User: How does a small protein grip a mostly greasy helix with polar and charged groups toward one end? My target is an SRPBCC family protein from Hyphomonadaceae.

Target: MAKEPKKIEEAGEAFLDESSKVQLLSHEFPFPRDAVWKALRDGDTWTKWLPITKVEWTSPEPFGVGTTRTVWIGKDVVEEVFFAWDEGHRMAFRFDRTTLPVKAFVEDYQLHETPGGCRLDWRFRGKAPFILGPIIHGQMKSSGRKGLPKLEAYIRDNPAKFGLS

Starting 86-residue minibinder: SFFEDFIQAADADSLREVIAGALRHLVRNVPDDPEVAALLRAVERGEIKDIERLRRIKRELVRLGFESPGGPTPETLASFKRATLN

Predicted structure:
């Protein structure tokens, strides 16, 4: 039978304050900030660069604090609640309900203009029993490290979709 | 399962990184176990090159994590070692 997602601990901004426990991936894109922002907002685009099978926004626009999104990773599901939203610059969310073996999880995406385009700073922190925490962190870091160049290529290959042509 | 679906097609360097992180945590839980410490060393030094063996070690670490939510027991640790040490 398909697993039902379970409510987990509500972590937020403070969960990211202890930098030694927070994972960071950064990537410089040769595109304006707004193009990358459109990619982060577009549900379908997530499936092109991460091992995500489906993304669905589950609350209406305009998006902001309290916005919800559901993400599918094969048979697993994550229901996300956004606690930070700065249009074009930052989105951050917690896992609210999930089938994953985590007790709490937070992700933070920030975009900064650079002379060559923009830089994404992607931070995340999870809490999980015993050695599952290190495993999940390592796997997400590996997947993100491989995925960010794929996201760059996808934006480059689809300029009209992201406002570049 | 989650880990099978989530972590398919990992390369050897990525597997070593994930495995080493998990083994460092395990070593802190069983600091007097020389076999676990030796496995960590072999992974950190890149001495385990066979990707199927790395995949097996990762799978067994995941299994150990699920079987031992409060930390390893003598039984779950012994099972892990039997499945991963060669």
């Amino acid at each position: 039978m398909a697993k039902e997602p379970k409510k987990i601990e509500e972590a937020g901004e403070a969960f990211l304050d202890e930098s030694s426990k927070v994972q960071l991936l950064s990537h410089e894109f040769p595109f304006p900030r707004d193009a990358v922002w459109k990619a982060l907002r577009d549900g379908d685009t997530w499936t092109k660069w991460l091992p995500i099978t489906k993304v669905e926004w589950t609350s209406p626009e305009p998006f902001g604090v309290g916005t919800t999104r559901t993400v599918w990773i094969g048979k697993d599901v994550v229901e996300e609640v956004f606690f930070a939203w700065d249009e074009g610059h930052r989105m951050a969310f917690r896992f609210d309900r999930t089938t994953l073996p985590v007790k709490a999880f937070v992700e933070d995406y920030q975009l900064h203009e650079t002379p060559g385009g923009c830089r994404l700073d992607w931070r995340f922190r999870g809490k999980a029993p015993f050695i599952l925490g290190p495993i999940i962190h390592g796997q997400m870091k590996s997947s993100g490290r491989k995925g960010l160049p794929k996201l760059e290529a996808y934006i480059r290959d689809n300029p009209a979709k992201f406002g570049l042509s | 399962s989650f880990f099978e679906d989530f972590i398919q097609a990992a390369d050897a360097d990525s597997l070593r990184e994930v495995i080493a992180g998990a083994l460092r945590h395990l070593v802190r839980n069983v600091p007097d176990d020389p076999e676990v410490a030796a496995l960590l060393r072999a992974v950190e030094r890149g001495e385990i090159k066979d990707i199927e063996r790395l995949r097996r070690i990762k799978r067994e670490l995941v299994r150990l994590g699920f079987e031992s939510p409060g930390g390893p027991t003598p039984e779950t640790l012994a099972s892990f070692k039997r499945a991963t040490l060669n």

Reply: It has to cover nonpolar surface while leaving polar groups with partners or water. Here the target offers a helix spanning I131 to K146, flanked by loops bearing F130, L100 and P101. All structures and outcomes here are computed, not measured. Each design is built on the best so far, the incumbent, and compared with it.

User: Binder I7 touches target Q139, while H25 lies against target F130, I131 and P134 and hydrogen-bonds to the F130 backbone. Does I7L+H25A bind better or worse?

Reply: Neither; predicted binding is about the same, so the start stays incumbent. L7 adds target I135 and I136, while A25 keeps only I131. Either the histidine is dispensable or the changes offset each other.

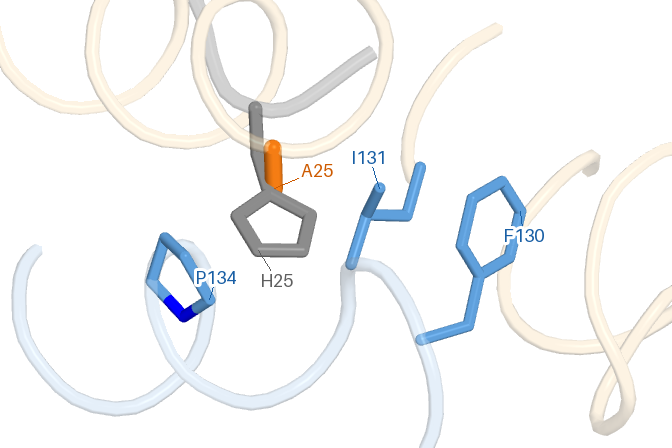
H25A beside target F130, I131 and P134, with the old side chain gray, the new orange and target residues blue. Only one of the repeated predictions is pictured each time, with dashes for its possible hydrogen bonds; only those that persist from model to model count as bonds in the text.

User: Binder E17 forms a salt bridge with target R145, and A22 faces target I135. What is your estimate for E17Q+A22I?

Reply: It greatly weakens binding, by this estimate. Neutral Q17 only grazes R145. I22 reaches target I131 and P134 too, but binder L61 loses I131. The lost charge pair, crowding, or both could be responsible.

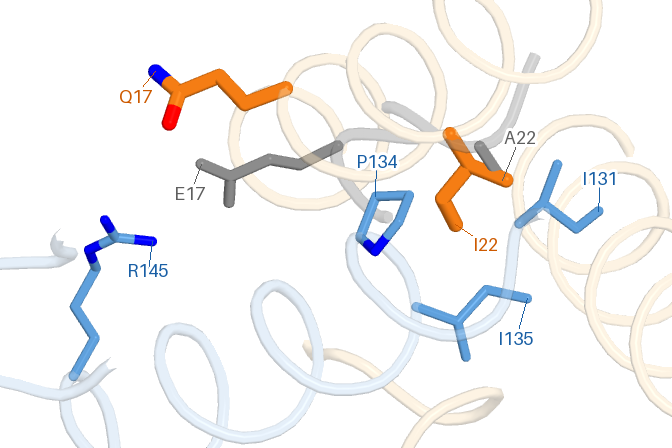
A22I and E17Q with target I131, P134, I135 and R145.

User: Binder F2, in the first helix, rests on target L100 and P101. Is the interaction reinforced by F2A+H25I, which also replaces that hydrogen-bonding histidine?

Reply: No, it is predicted to be undermined. A2 touches target I73 instead, and I25 keeps the histidine's packing without its hydrogen bond. Since H25A was tolerated earlier, I suspect the missing phenyl ring.

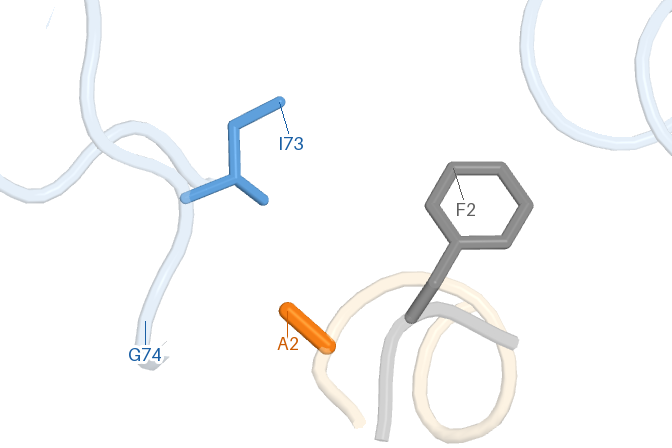
F2A near target I73 and G74, with the old binder laid onto the new pose.

User: Binder S14 hydrogen-bonds to target S142 and K146. Does F2K+S14R, again changing the ring on target L100 and P101, push affinity up or down?

Reply: Far down, in the prediction. K2 moves to target K3 and K75, and R14 trades the hydrogen bonds for packing, its charge close to K146. Both put positive charge beside lysines, which is probably repulsive.

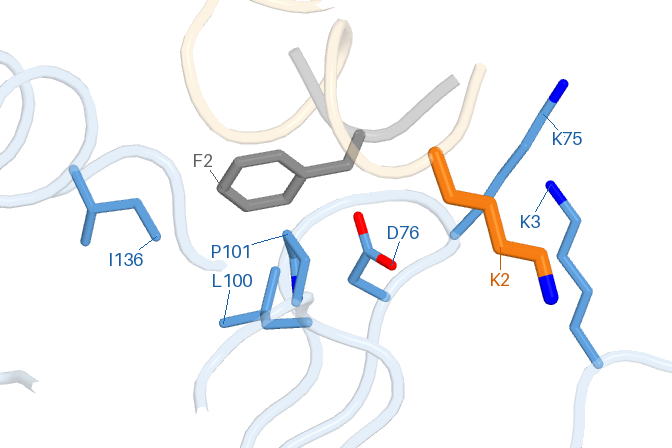
F2K with target K3, K75, D76, L100, P101 and I136.

User: Binder D11, in a loop, pairs with target K146. Is binding preserved when it and F2 change in F2L+D11Q?

Reply: No, predicted binding is greatly reduced. Neither new residue holds a lasting contact, and binder F3 loses target P101 and I136. Leucine may be a poor substitute for the ring, but the salt bridge goes too, so the blame is unresolved.

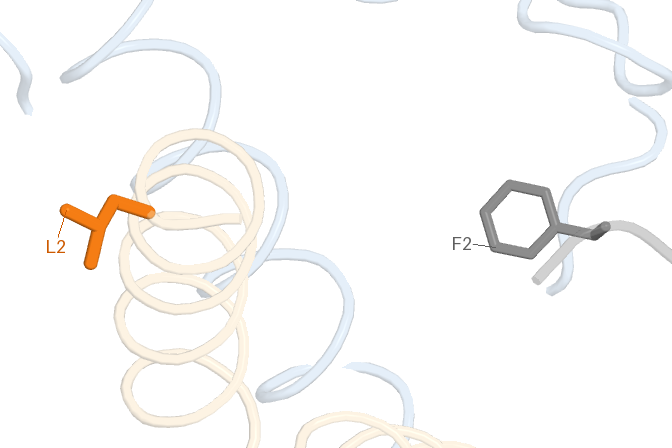
F2L, with the old binder laid onto the new pose and no target residue near enough to draw.

User: Binder A22 sits against target I135, and L64 covers target F130 and I131. Would A22P+L64N bind better or worse?

Reply: Much worse, by prediction, with no reliable bound arrangement to inspect. Proline tends to break a helix, and asparagine puts a polar amide on a greasy patch; either might be enough.

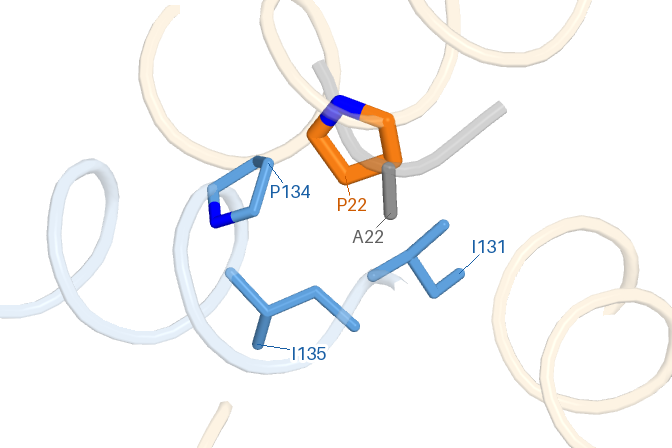
A22P with target I131, P134 and I135.

User: Binder F3 contacts target P101, I135 and I136, while K58, in the fourth helix, hydrogen-bonds to target Q139. Does F3E+K58L strengthen, weaken or preserve binding?

Reply: It greatly strengthens it, by this estimate, and becomes the incumbent. E3 retains only P101, L58 skims I135 and Q139, and binder F6 gains target S142. These contacts don't explain the gain. Perhaps removing a lysine avoids the cost of burying charge beside nonpolar surface, but this pair alone cannot assign credit.

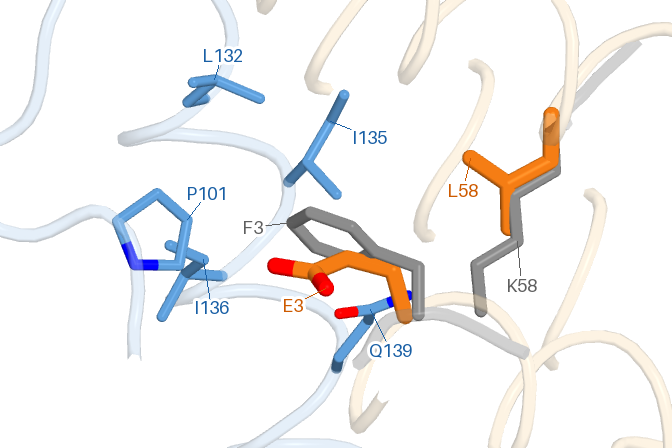
F3E and K58L with target P101, L132, I135, I136 and Q139.

User: Binder L64 and the loop residue P72 both touch target F130, and L64 also meets I131. Does L64F+P72A reinforce the interaction?

Reply: No, the prediction leaves it about as is, and the incumbent stands. Both replacements keep those partners, though binder N29 loses F130. This patch seems to accept different nonpolar shapes.

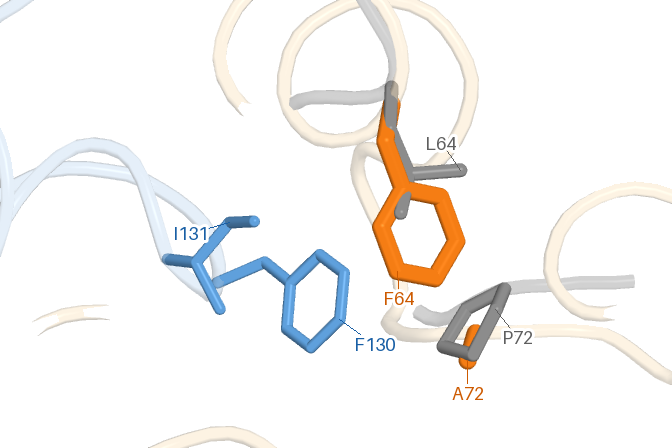
L64F and P72A with target F130 and I131.

User: Binder E17 pairs with target R145, and L61 leans on target I131. Does E17V+L61F push affinity up or down?

Reply: Steeply down, as modelled, and the complex is too uncertain to read. Valine cannot form the salt bridge and suits helices poorly, while phenylalanine may overfill the leucine's space.

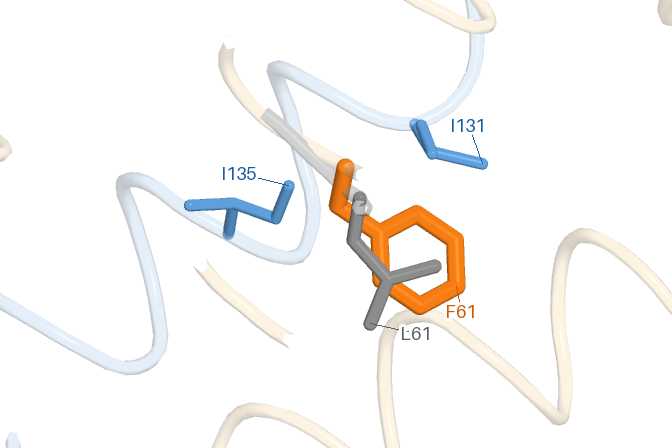
L61F near target I131 and I135, with the variant laid onto the earlier design's pose.

User: In the binder's loop, P69 brushes target P129 and F130, and G71 brushes F130. Is binding preserved in P69V+G71Y?

Reply: No, it is predicted to be reduced. Neither new side chain settles on the target, and binder N29 loses F130. Glycine may permit a loop shape that tyrosine resists.

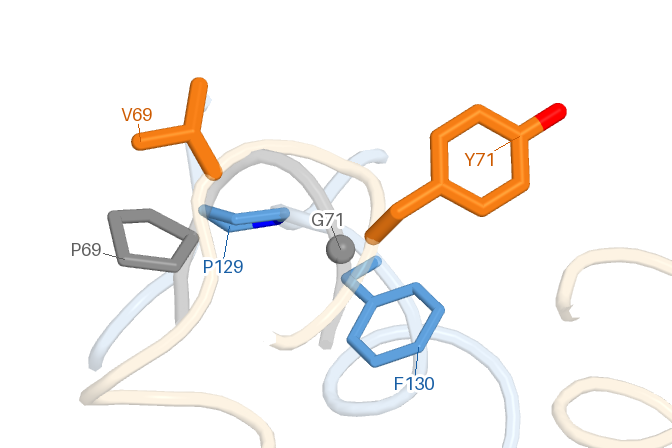
P69V and G71Y with target P129 and F130.

User: Binder S1 grazes target D76, and E3 touches target P101. Does S1F+E3V bind better or worse?

Reply: Neither; the prediction is about level, so it isn't adopted. F1 finds no lasting partner and V3 only skims target I135 and Q139, while binder F2 shifts toward P101 and I136. The glutamate thus looks unnecessary, pointing to K58L for the earlier gain.

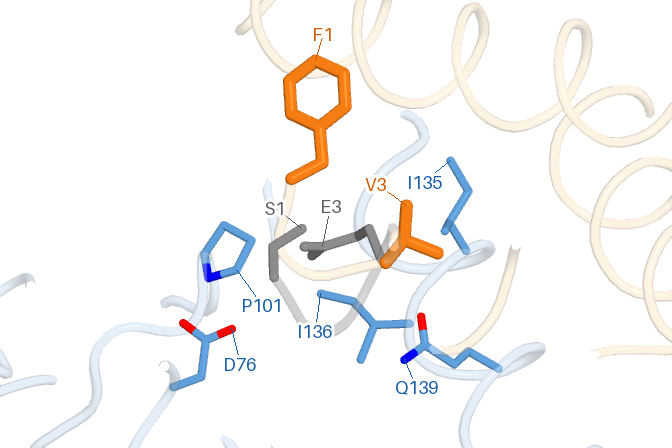
E3V and S1F with target D76, P101, I135, I136 and Q139.

User: Binder N29 lies against target F130, and P69 lightly meets P129 and F130. What is your estimate for N29K+P69I?

Reply: It preserves binding, by this estimate, leaving the incumbent in place. K29 still touches F130 and I69 rests against P129. These positions are probably peripheral enough for lysine to keep its charge in water.

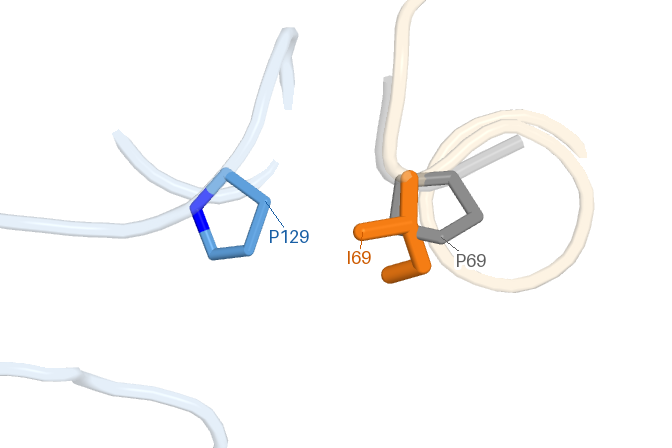
P69I beside target P129.

User: Binder L26 contacts target F130, and E17 has its salt bridge to target R145. Is the interaction reinforced by E17L+L26E?

Reply: No, it is predicted to be badly undermined, with no trustworthy placement of the binder. The acid leaves a positive partner and reappears beside an aromatic ring, so both changes look chemically mismatched.

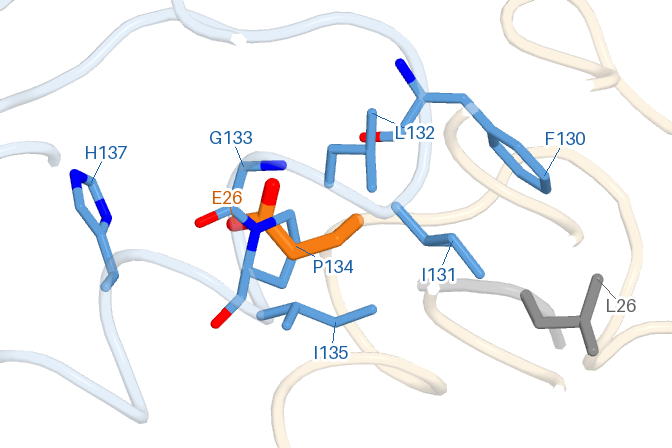
L26E near target F130, I131, P134 and I135, with the variant laid onto the earlier design's pose.

User: Binder E3 touches target P101, and P34, in the third helix, has no regular target partner. Does E3F+P34A push affinity up or down?

Reply: Up, in the prediction, making this the incumbent. The restored F3 spans target P101, I135 and I136, binder F2 gains I136 and a backbone hydrogen bond to Q139, and L58 settles against I135. The ring probably fills this hydrophobic patch better than glutamate or valine. A34 stays off the target, though it might help by steadying its helix.

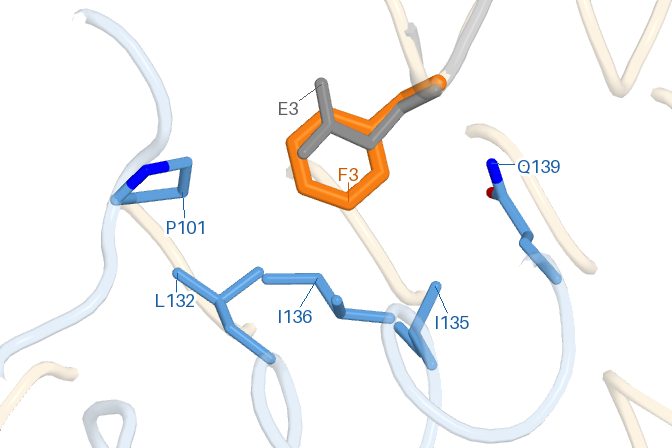
E3F with target P101, L132, I135, I136 and Q139.

User: Binder F6 lies over target Q139 and S142, and L64 over target F130 and I131. Is binding preserved in F6L+L64F?

Reply: No, predicted binding is reduced. F64 keeps its partners, but L6 exchanges S142 for target P51. Binder F2 loses Q139, and D11 loses its salt bridge. L64F was tolerated before, so the smaller residue at 6 is the likelier cause.

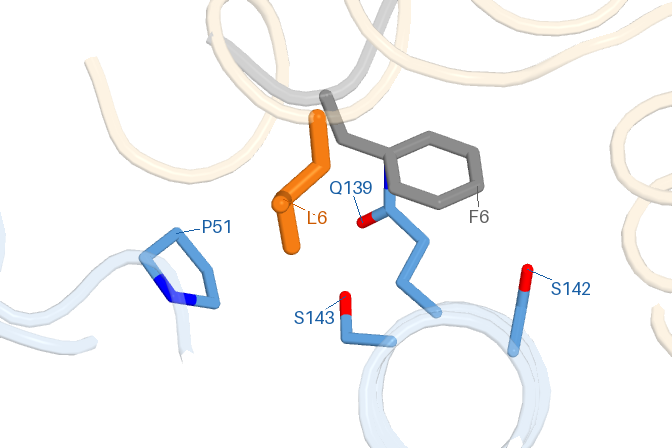
F6L with target P51, Q139, S142 and S143.

User: Binder P72 touches target F130, which P69 only brushes, along with P129. Does P69V+P72L bind better or worse?

Reply: Neither; modelled binding is about the same, and the incumbent stays. V69 meets P129 and L72 keeps F130. Neither proline seems essential, which makes G71Y the main suspect in the earlier loop design.

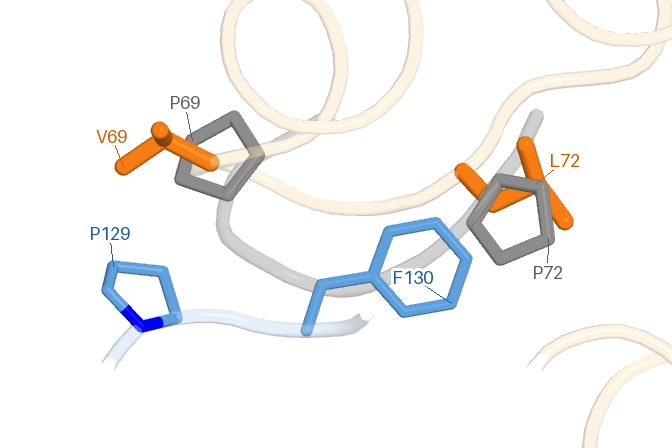
P69V and P72L with target P129 and F130.

User: Binder F3 covers target P101, I135 and I136, and L64 covers target F130 and I131. Does F3Y+L64R strengthen, weaken or preserve binding?

Reply: It greatly weakens it, by this estimate. Y3 keeps its partners and adds target L132, but R64 loses I131 and scarcely reaches F130. Position 64 probably needs a hydrophobe, consistent with the asparagine and phenylalanine designs, though burying tyrosine's hydroxyl could also cost something.

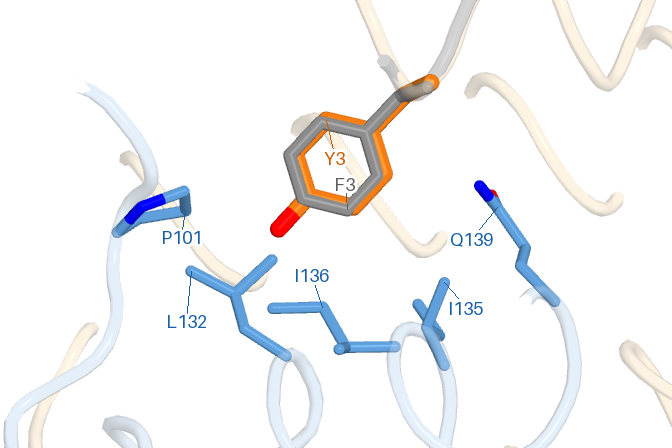
F3Y with target P101, L132, I135, I136 and Q139.

User: Binder F2 now contacts target L100, I136, Q139 and M140, its backbone hydrogen-bonding to D76 and Q139. Binder G65 grazes target F130, I131 and L132. Does F2V+G65W reinforce the interaction?

Reply: No, it is predicted to be severely undermined. V2 keeps only L100. W65 reaches target P101, P129, F130 and L132 and hydrogen-bonds to the P129 backbone, but binder F66 loses P101 and L132, and L64 loses I131. Tryptophan apparently displaces its neighbours, while valine underfills the ring's site.

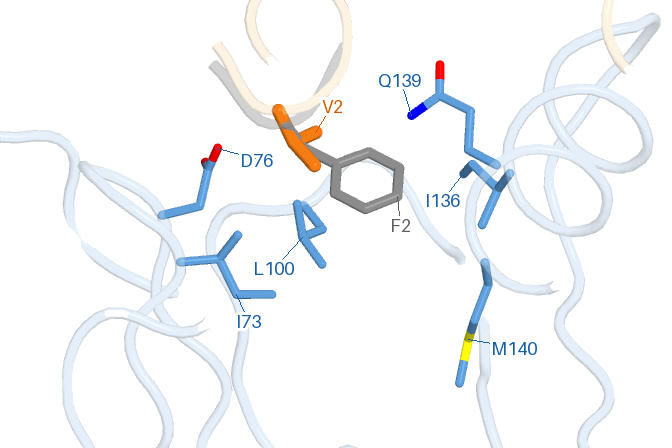
F2V with target I73, D76, L100, I136, Q139 and M140.

User: Which design is best overall?

Reply: The one carrying K58L+P34A, with F3 restored. It is predicted to bind far better than the start, with a confidently modelled interface.

Final sequence: SFFEDFIQAADADSLREVIAGALRHLVRNVPDDAEVAALLRAVERGEIKDIERLRRILRELVRLGFESPGGPTPETLASFKRATLN

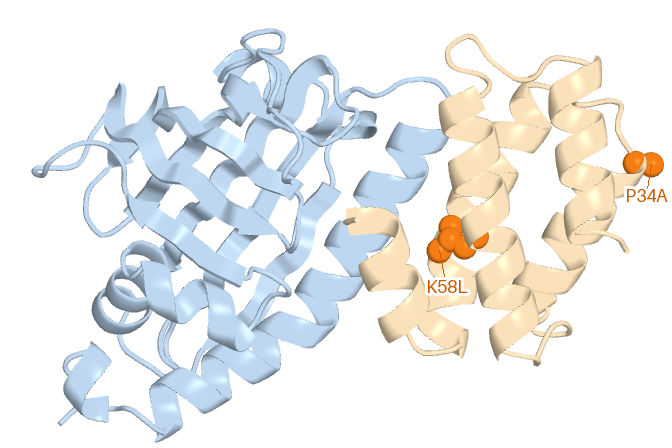
The whole final complex, target pale blue and binder pale orange, with side chains that differ from the start as orange spheres.

User: What does this target want from a binder?

Reply: The predictions favor a hydrophobic centre with complementary charges at one end, though paired mutations make each assignment an inference. They favor phenylalanines at binder positions 2, 3 and 6, covering target L100, P101 and the helix face from I135 to S142. Every design replacing F2 fares worse.

Around target F130, I131, L132 and I135, they favor nonpolar binder residues: V18, a small A22, L26, L61, V62, F66, leucine or phenylalanine at 64, and leucine over lysine at 58. At the polar end, they favor keeping binder D11 and E17 opposite target K146 and R145, with S14 hydrogen-bonding to target S142. Binder positions 25, 29, 69 and 72 look more forgiving.

The predictions argue against positive charge beside the target's lysines, polar groups at binder 26 or 64, proline within the second helix, and extra bulk at binder 22, 61, 65 or 71.